Scientist: The surface this binder covers is a patch of helices and neighbouring strands on a GCN5-related N-acetyltransferase from Terriglobia.

The target sequence is: MRLEPLSIAAAPALLAMMRLMQIDDPWSVPFDEARALAAVELMLRNPNFGLAWFLEHDGRHIGYIVLSWDYSLEYGGRNAWVDEFFIFSEFRGKGFGAQALELFEQEALAAGATAIHLGVNPGNPAEHLYRRSGFVGHQRYLMTKFLS

The starting 93-residue minibinder is: SSSSSSASPAEKAQFDRDLLELLEELSKEPSKGLRDLAKIMRSDVEKGTYPSPSIVIIGVGAVIAANLKPGGDAPEIKRLFRKAEASAEVAES

Predicted complex (target, then binder):
Amino acid sequence: MRLEPLSIAAAPALLAMMRLMQIDDPWSVPFDEARALAAVELMLRNPNFGLAWFLEHDGRHIGYIVLSWDYSLEYGGRNAWVDEFFIFSEFRGKGFGAQALELFEQEALAAGATAIHLGVNPGNPAEHLYRRSGFVGHQRYLMTKFLS
Amino acid sequence: SSSSSSASPAEKAQFDRDLLELLEELSKEPSKGLRDLAKIMRSDVEKGTYPSPSIVIIGVGAVIAANLKPGGDAPEIKRLFRKAEASAEVAES
């Protein structure tokens, strides 16, 4: 498996995969296709916001993973979030998730990140993958206030 | 100049017809990804809510490429995709 960086021209391809992800793991807000495409294009033009890769296996893009940059005094500087992570159902349960997270970690580490973060709901089967990959759970709640 | 002179309602309607034919074939596939794509995109065409033919066809092509077996035989899907791709190019030109 390899992480293939997205070009601006590939933004519609990522958008289609994000839309399919909504079926299995919907966002907490309604998916607006025009807003999502604009956000993807802005991120691709501004890598200081984040990075996106296709998950490539045998010449095929079997999913995608998105890094959002963060800065944390608690964790000593630059951090990275696994913001989006999707694999087509036919490729799940084959170790590709673990391979993708390992490659993501290498990218974050190379960029000087001191930690990587993600959110996972209790009872989500992916929690086993994350724990095997070295993620440690918090006892804190993630709380969001919508500002408009 | 305005893109309205390069895309007519007739050209967009032709793309919609070609796309819908492709989506019908995708809906018959064993791949969940292809069936889900077909369902979502059919709804978009019926409601008129997709961004543009070029955005749609690039996204559809990416999902097809990921979910059809390399070297697998899907000649009807490939034919219908190229037909929809051609009408998308006309509608965007």
């Amino acid at each position: 498996m390899r992480l293939e960086p997205l070009s601006i021209a590939a933004a519609p391809a990522l958008l289609a995969m994000m839309r399919l992800m909504q079926i299995d793991d919907p966002w907490s807000v309604p998916f607006d296709e025009a807003r999502a495409l604009a956000a993807v294009e802005l991120m691709l033009r501004n890598p200081n916001f984040g990075l996106a890769w296709f998950l490539e296996h045998d010449g095929r893009h079997i999913g995608y993973i998105v890094l959002s940059w963060d800065y944390s005094l608690e964790y000593g500087g630059r951090n990275a979030w696994v913001d989006e992570f999707f694999i087509f159902s036919e490729f799940r349960g084959k170790g590709f998730g673990a391979q993708a997270l390992e490659l993501f970690e290498q990218e974050a580490l190379a960029a000087g990140a001191t930690a990587i973060h993600l959110g996972v709901n209790p009872g989500n089967p992916a929690e086993h993958l994350y724990r095997r990959s070295g993620f440690v759970g918090h006892q804190r709640y993630l709380m969001t206030k919508f500002l408009s | 100049s305005s893109s309205s002179s390069s895309a007519s309602p007739a050209e967009k309607a032709q793309f919609d017809r070609d796309l819908l034919e492709l989506l019908e074939e995708l809906s018959k596939e064993p791949s969940k990804g292809l069936r889900d794509l077909a369902k979502i995109m059919r709804s978009d065409v019926e409601k008129g809510t997709y961004p543009s033919p070029s955005i749609v066809i690039i996204g559809v092509g990416a999902v097809i490429a990921a979910n059809l077996k390399p070297g697998g035989d899907a000649p009807e899907i490939k034919r219908l995709f190229r037909k929809a791709e051609a009408s998308a190019e006309v509608a965007e030109s």

Colleague: All structures and binding outcomes here are computed predictions, not laboratory measurements. Each round mutates the best design so far, the parent, and is compared with it.

Scientist: What does Pro51→Leu/Asn67→Pro do to binding?

Colleague: Predicted binding is enhanced, so this becomes the parent. Both positions lie in binder loops. Pro51 rests against target Glu33, while Leu51 also reaches Ala34 and Leu37. Pro67 trades asparagine's packing against target Phe88 for glancing contacts. Leucine's wider hydrophobic reach may explain the gain, but neither mutation is isolated.

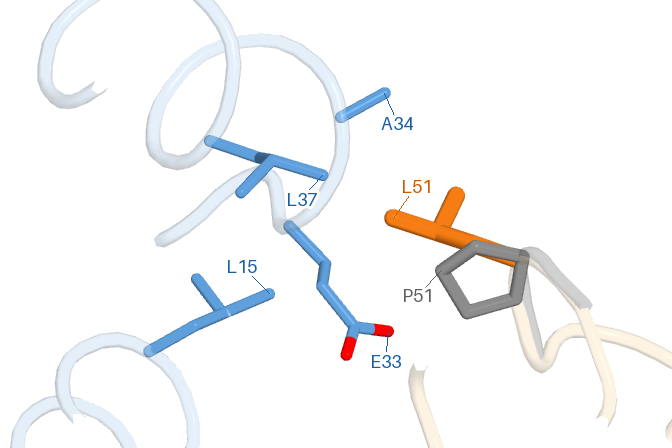
Pro51→Leu, with the old side chain gray, the new orange, and target Leu15, Glu33, Ala34 and Leu37 blue. Only one of the repeated predictions is pictured each time, with dashes for its possible hydrogen bonds; some don't hold up in repeat predictions, and the text doesn't count them.

Scientist: How would you categorise Asp36→Glu/Asp44→Ser?

Colleague: Strongly affinity-reducing, as modelled, so the parent stays. In binder helix 2, position 36 still meets target Ile23, but Ser44 offers target Arg19 a hydrogen bond in place of a salt bridge. Binder Lys32 also loses its bridge to target Asp24. Losing these charge pairs probably hurts.

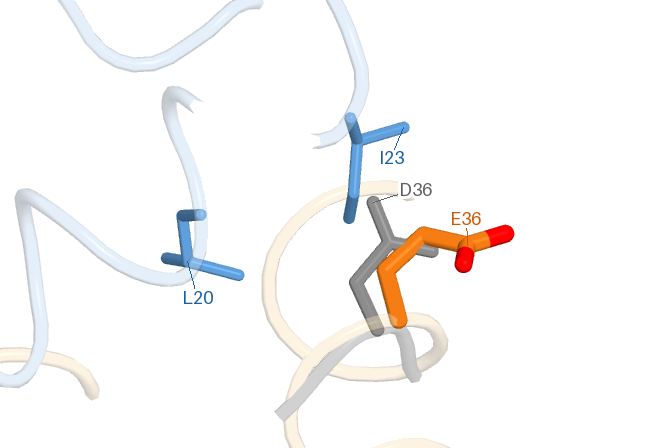
Asp36→Glu beside target Leu20 and Ile23.

Scientist: How does binding shift, if at all, with Ala66→Phe/Lys69→Arg?

Colleague: The prediction shifts sharply downward. Binder loop residue Ala66 hydrogen-bonds through its backbone to target Arg60. Phe66 lies against target Arg60, Phe88 and Phe91 but loses that bond, and Arg69 gives up lysine's contact with Arg60. The ring may be too bulky for the loop to settle.

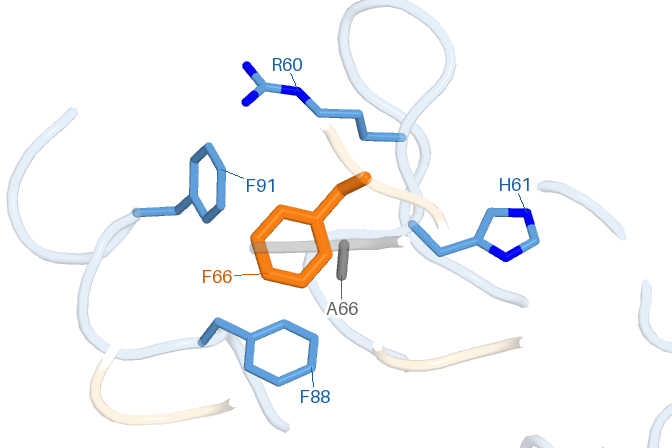
Ala66→Phe among target Arg60, His61, Phe88 and Phe91.

Scientist: Sort Ser31→Asp/Gly33→Phe: stronger binder, weaker binder, or no change?

Colleague: A much weaker predicted binder. In the parent, Ser31 hydrogen-bonds to target Glu90, and Gly33, in helix 2, grazes target Leu20 and Glu90. The variant cannot be placed reliably, so charge repulsion and crowding are only guesses.

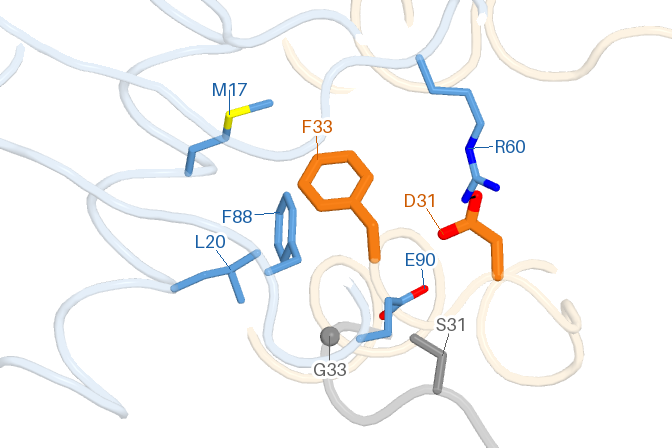
Ser31→Asp/Gly33→Phe with target Leu20, Phe88 and Glu90.

Scientist: Summarise the consequence of Gly33→Asp/Lys69→Arg.

Colleague: Enhanced binding is predicted, and both carry forward. Binder Asp33 sits against target Phe88 and hydrogen-bonds to Ser89's backbone and side chain, using a carboxylate that glycine lacks. Arg69 again loses contact with target Arg60, making aspartate the likelier contributor.

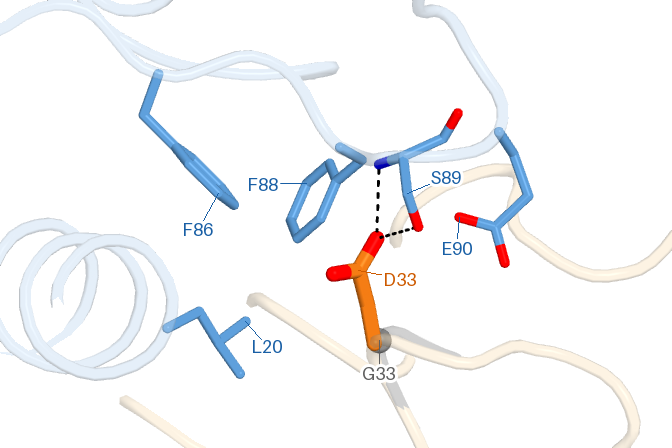
Gly33→Asp near target Phe88, Ser89 and Glu90.

Scientist: Which category fits Glu25→Leu/Met41→Leu/Glu85→Gln?

Colleague: Affinity-enhancing, by prediction, giving a new parent. Binder positions 25 and 85, in helices 1 and 4, make no lasting target contact, and position 41 only brushes target Arg19 before and after. Elsewhere, binder Ile58, Val63 and Ala66 gain packing against target Ala13, Ala16 and Arg60 respectively, while binder Pro67 and Leu68 lose some. The mutated residues' own contacts don't explain the gain.

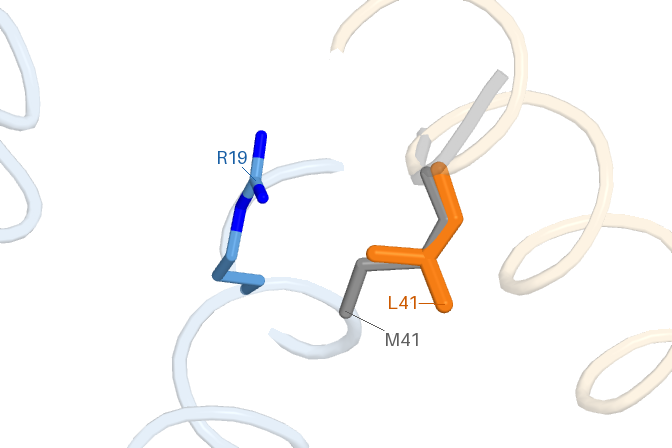
Met41→Leu beside target Arg19.

Scientist: Does binding shift with Ile40→Trp/Pro67→Arg?

Colleague: It is predicted to fall steeply. Trp40, like isoleucine, leans on target Arg19. Arg67 gains a salt bridge to target Glu90 but approaches the positive Arg60, and binder Ile58 and Val63 lose packing. Repulsion, added bulk or losing proline's rigidity could outweigh the bridge.

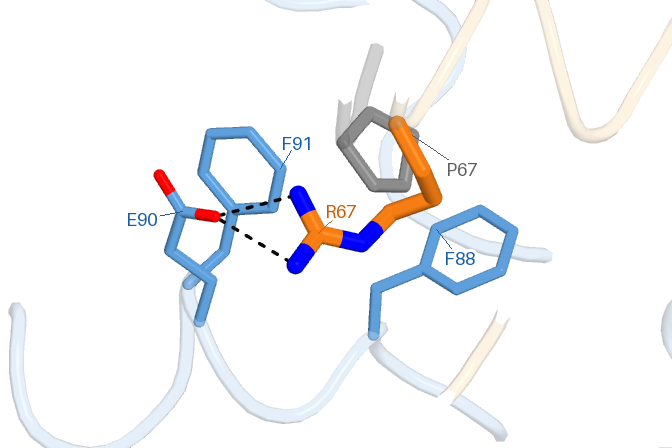
Pro67→Arg with target Phe88, Glu90 and Phe91.

Scientist: Which bin takes Asp44→Ser/Ala66→Ser?

Colleague: Much weaker binder, as computed. Position 44 again loses its salt bridge to target Arg19. In this parent, Ala66 nestles among target Arg60, Ile62, Phe88 and Phe91. Serine hydrogen-bonds to target Arg60 and His61 but retains packing only with Phe88. The new bonds apparently cannot cover the losses.

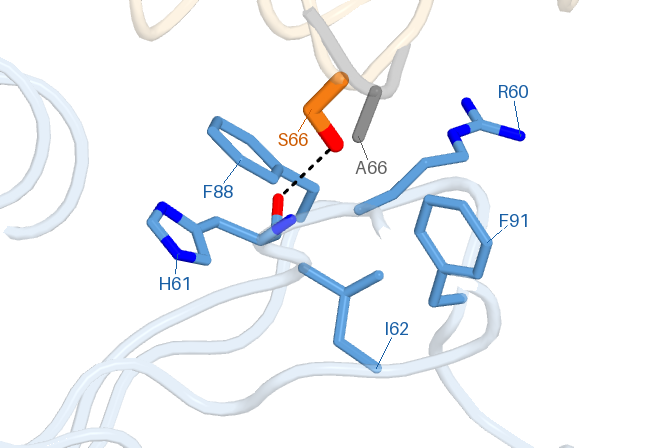
Ala66→Ser among target Arg60, His61, Ile62, Phe88 and Phe91.

Scientist: What follows from Gly59→Lys/Ala62→Glu?

Colleague: Reduced predicted binding. In binder helix 3, Gly59 skims the target, whereas Lys59 meets target Ala16 and pairs with Glu33, close to the like-charged Arg19. Glu62 keeps contact with target Ala13, adds Met17 and hydrogen-bonds to His61. However, binder Ile55, Val63 and Ala66 lose contacts, suggesting that longer side chains disturb a close fit.

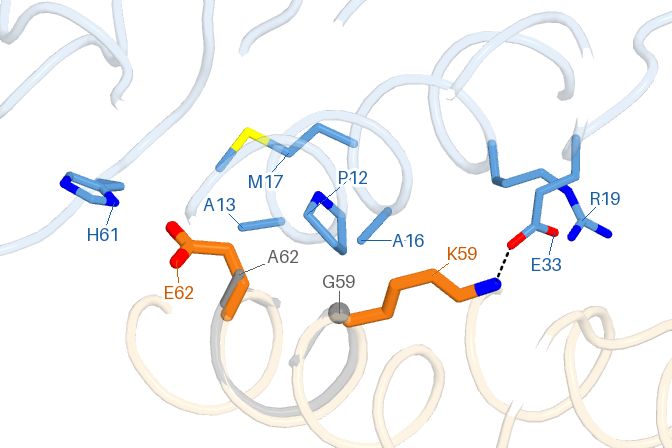
Gly59→Lys/Ala62→Glu facing target Ala13, Ala16, Arg19, Glu33 and His61.

Scientist: Categorise Val63→Trp/Pro67→Met.

Colleague: Heavily affinity-reducing in the prediction. Trp63 touches the same target residues as valine, Ala16, Leu20 and Phe88, and Met67 keeps proline's contact with Phe88. Meanwhile, binder Lys32 loses its salt bridge, and Ile58 and Ala66 lose some packing. The extra bulk finds no new partners and may push its neighbours away.

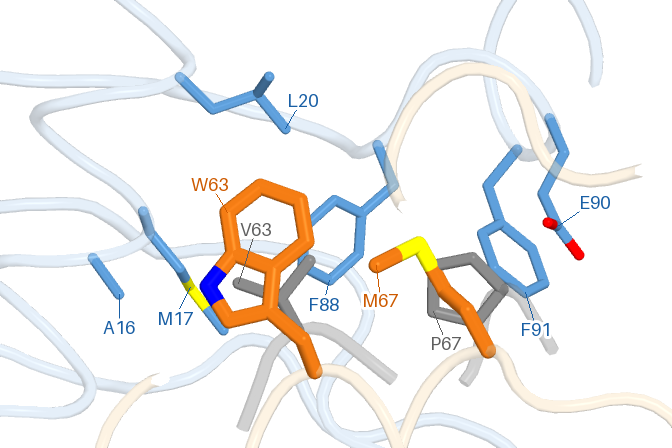
Val63→Trp/Pro67→Met near target Ala16, Leu20 and Phe88.

Scientist: Which way, if any, does Asp33→Gly/Leu51→Pro/Ala65→Pro move binding?

Colleague: Far downward, as modelled, with no dependable bound arrangement. The reversions remove the binder side chains that engage target Ser89 and Ala34. Ala65 hardly reaches target Arg60, but proline there could distort binder helix 3. Their effects cannot be separated.

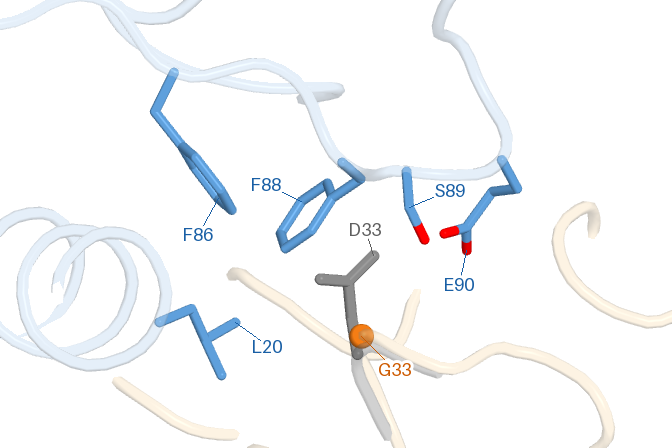
Asp33→Gly beside target Phe86, Phe88 and Ser89.

Scientist: Is Val63→Ala/Ala66→Ser/Arg69→Glu stronger, weaker or unchanged?

Colleague: Weaker, by prediction. Ala63 loses target Ala16 and Leu20 and scarcely reaches Phe88, while Ser66 again exchanges packing for hydrogen bonds. Arg69 forms a salt bridge with target Glu90 in this parent, which glutamate cannot keep. Both nonpolar contact and charge pairing plausibly matter.

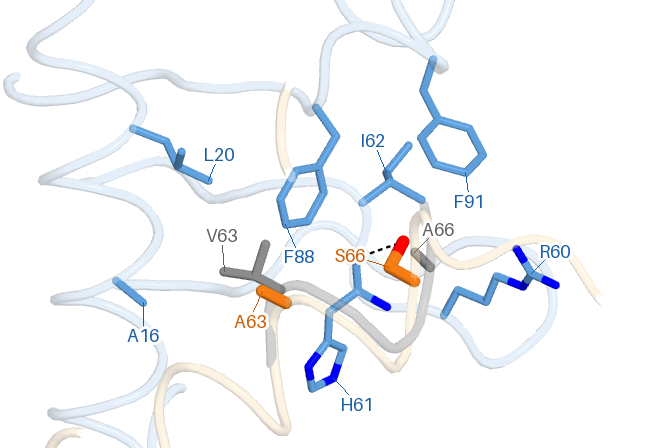
Val63→Ala/Ala66→Ser with target Ala16, Leu20, Arg60 and Phe88.

Scientist: Sum up the effect of Ser5→Gly/Gln14→Glu.

Colleague: Predicted binding is essentially unaltered, and the parent stays. Neither position, in the binder's opening loop and helix 1, holds a target contact before or after, which fits the result.

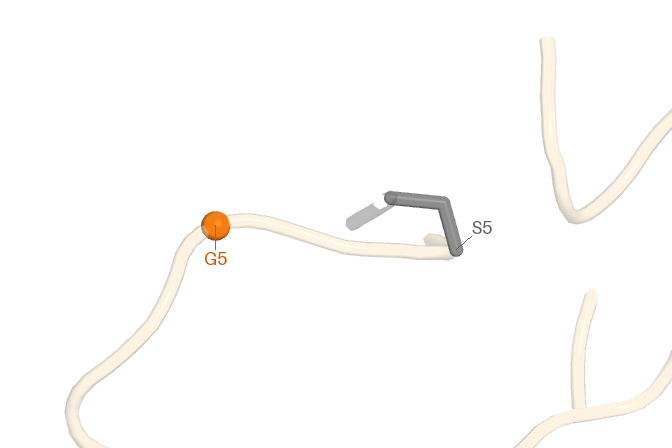
Ser5→Gly, with the old binder laid onto the new pose and no target residue near enough to draw.

Scientist: How do you classify Asp33→Trp/Asp36→Gln/Leu51→Trp?

Colleague: Strongly affinity-reducing, as computed. Trp33 spreads over more of the target, including Leu20 and Phe86, but loses the bond to Ser89's backbone. Gln36 adds target Leu20 to Ile23. Trp51 keeps target Ala34 but loses Glu33, and binder Ile55 leaves target Leu37. Broader contact seems a poor substitute for precise fit.

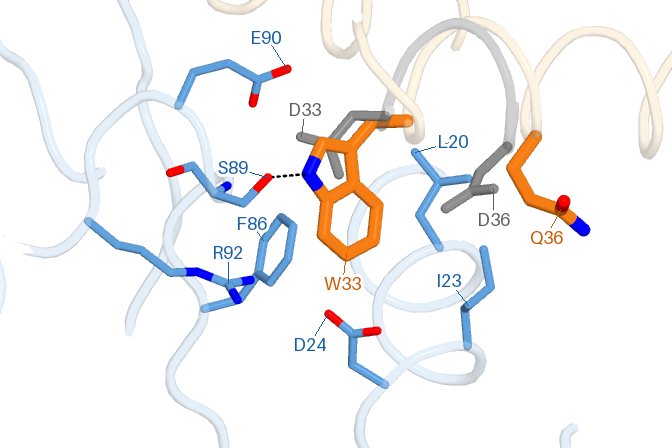
Asp33→Trp/Asp36→Gln among target Leu20, Ile23, Asp24, Phe86 and Ser89.

Scientist: Is there any shift with Asp33→Glu/Leu37→Asp?

Colleague: A large downward one is predicted, and the variant's placement is too uncertain to read contacts. Binder Leu37 only grazes target Leu20, so it may instead support helix 2 within the fold, where a charge could be costly. Lengthening the side chain that bonds to target Ser89 might also hurt.

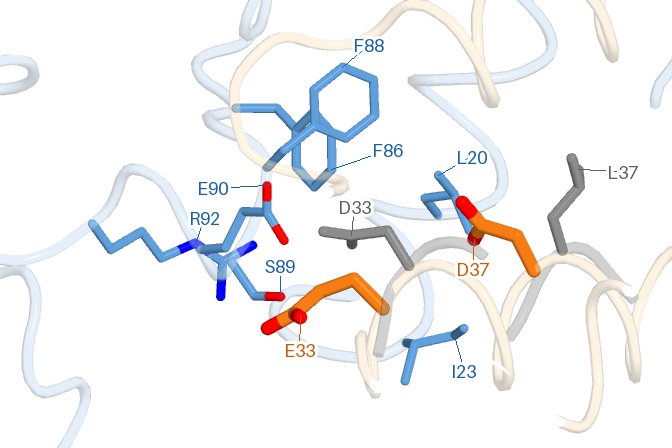
Asp33→Glu/Leu37→Asp laid onto the parent's pose, near target Leu20, Phe88 and Ser89.

Scientist: Where would you sort Asp33→Glu/Gly59→Ala/Ala62→Leu?

Colleague: With the much weaker predicted binders. Binder Glu33 keeps the hydrogen bonds to target Ser89 and adds a salt bridge to Arg92, but nears the negative Glu90. Ala59 settles against target Pro12 and Leu62 adds target Ala10, while binder Val63 exchanges target Ala16 and Leu20 for Ala13. Repulsion or a displaced helix 3 could be responsible.

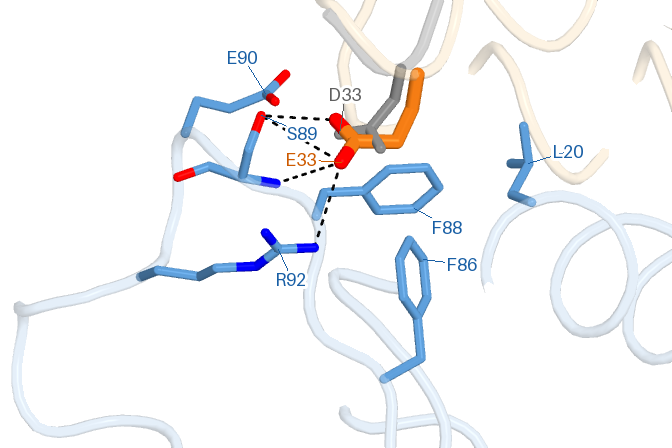
Asp33→Glu with target Phe88, Ser89, Glu90 and Arg92.

Scientist: Which design comes out best overall?

Colleague: The parent from round six, predicted to bind far better than the start, with a confidently modelled interface. It carries Glu25→Leu/Gly33→Asp/Met41→Leu/Pro51→Leu/Asn67→Pro/Lys69→Arg/Glu85→Gln.

Its sequence is: SSSSSSASPAEKAQFDRDLLELLELLSKEPSKDLRDLAKILRSDVEKGTYLSPSIVIIGVGAVIAAPLRPGGDAPEIKRLFRKAQASAEVAES

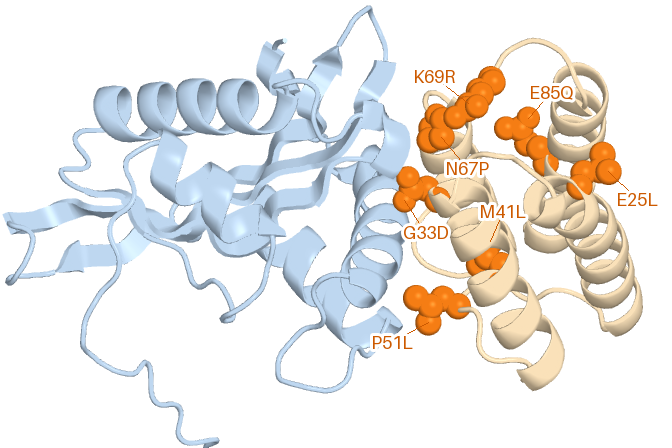
The final complex, with the target pale blue, the binder pale orange and side chains that differ from the start as orange spheres.

Scientist: What does this target want from a binder?

Colleague: The predictions favor a snug nonpolar centre, though mutations always come in groups, so individual preferences are inferred. Binder Ile55, Ile58 and Val63 cover target Pro12, Ala13, Ala16, Leu20, Leu37 and Phe88. Binder positions 59, 62 and 66 appear best kept as glycine or alanine. Leu51 extends the packing to target Glu33 and Ala34, and Pro67 rests on target Phe88.

Around that centre, they favor matched polar partners: a short aspartate at binder position 33 for target Ser89, and salt bridges from binder Lys32, Asp44 and Arg69 to target Asp24, Arg19 and Glu90 respectively.

They disfavor variants that bring large aromatics into the interface, shrink binder Val63, replace binder Asp44 with serine, or gain a salt bridge beside a like charge. On this surface, a new contact seems worth little if it costs the central packing.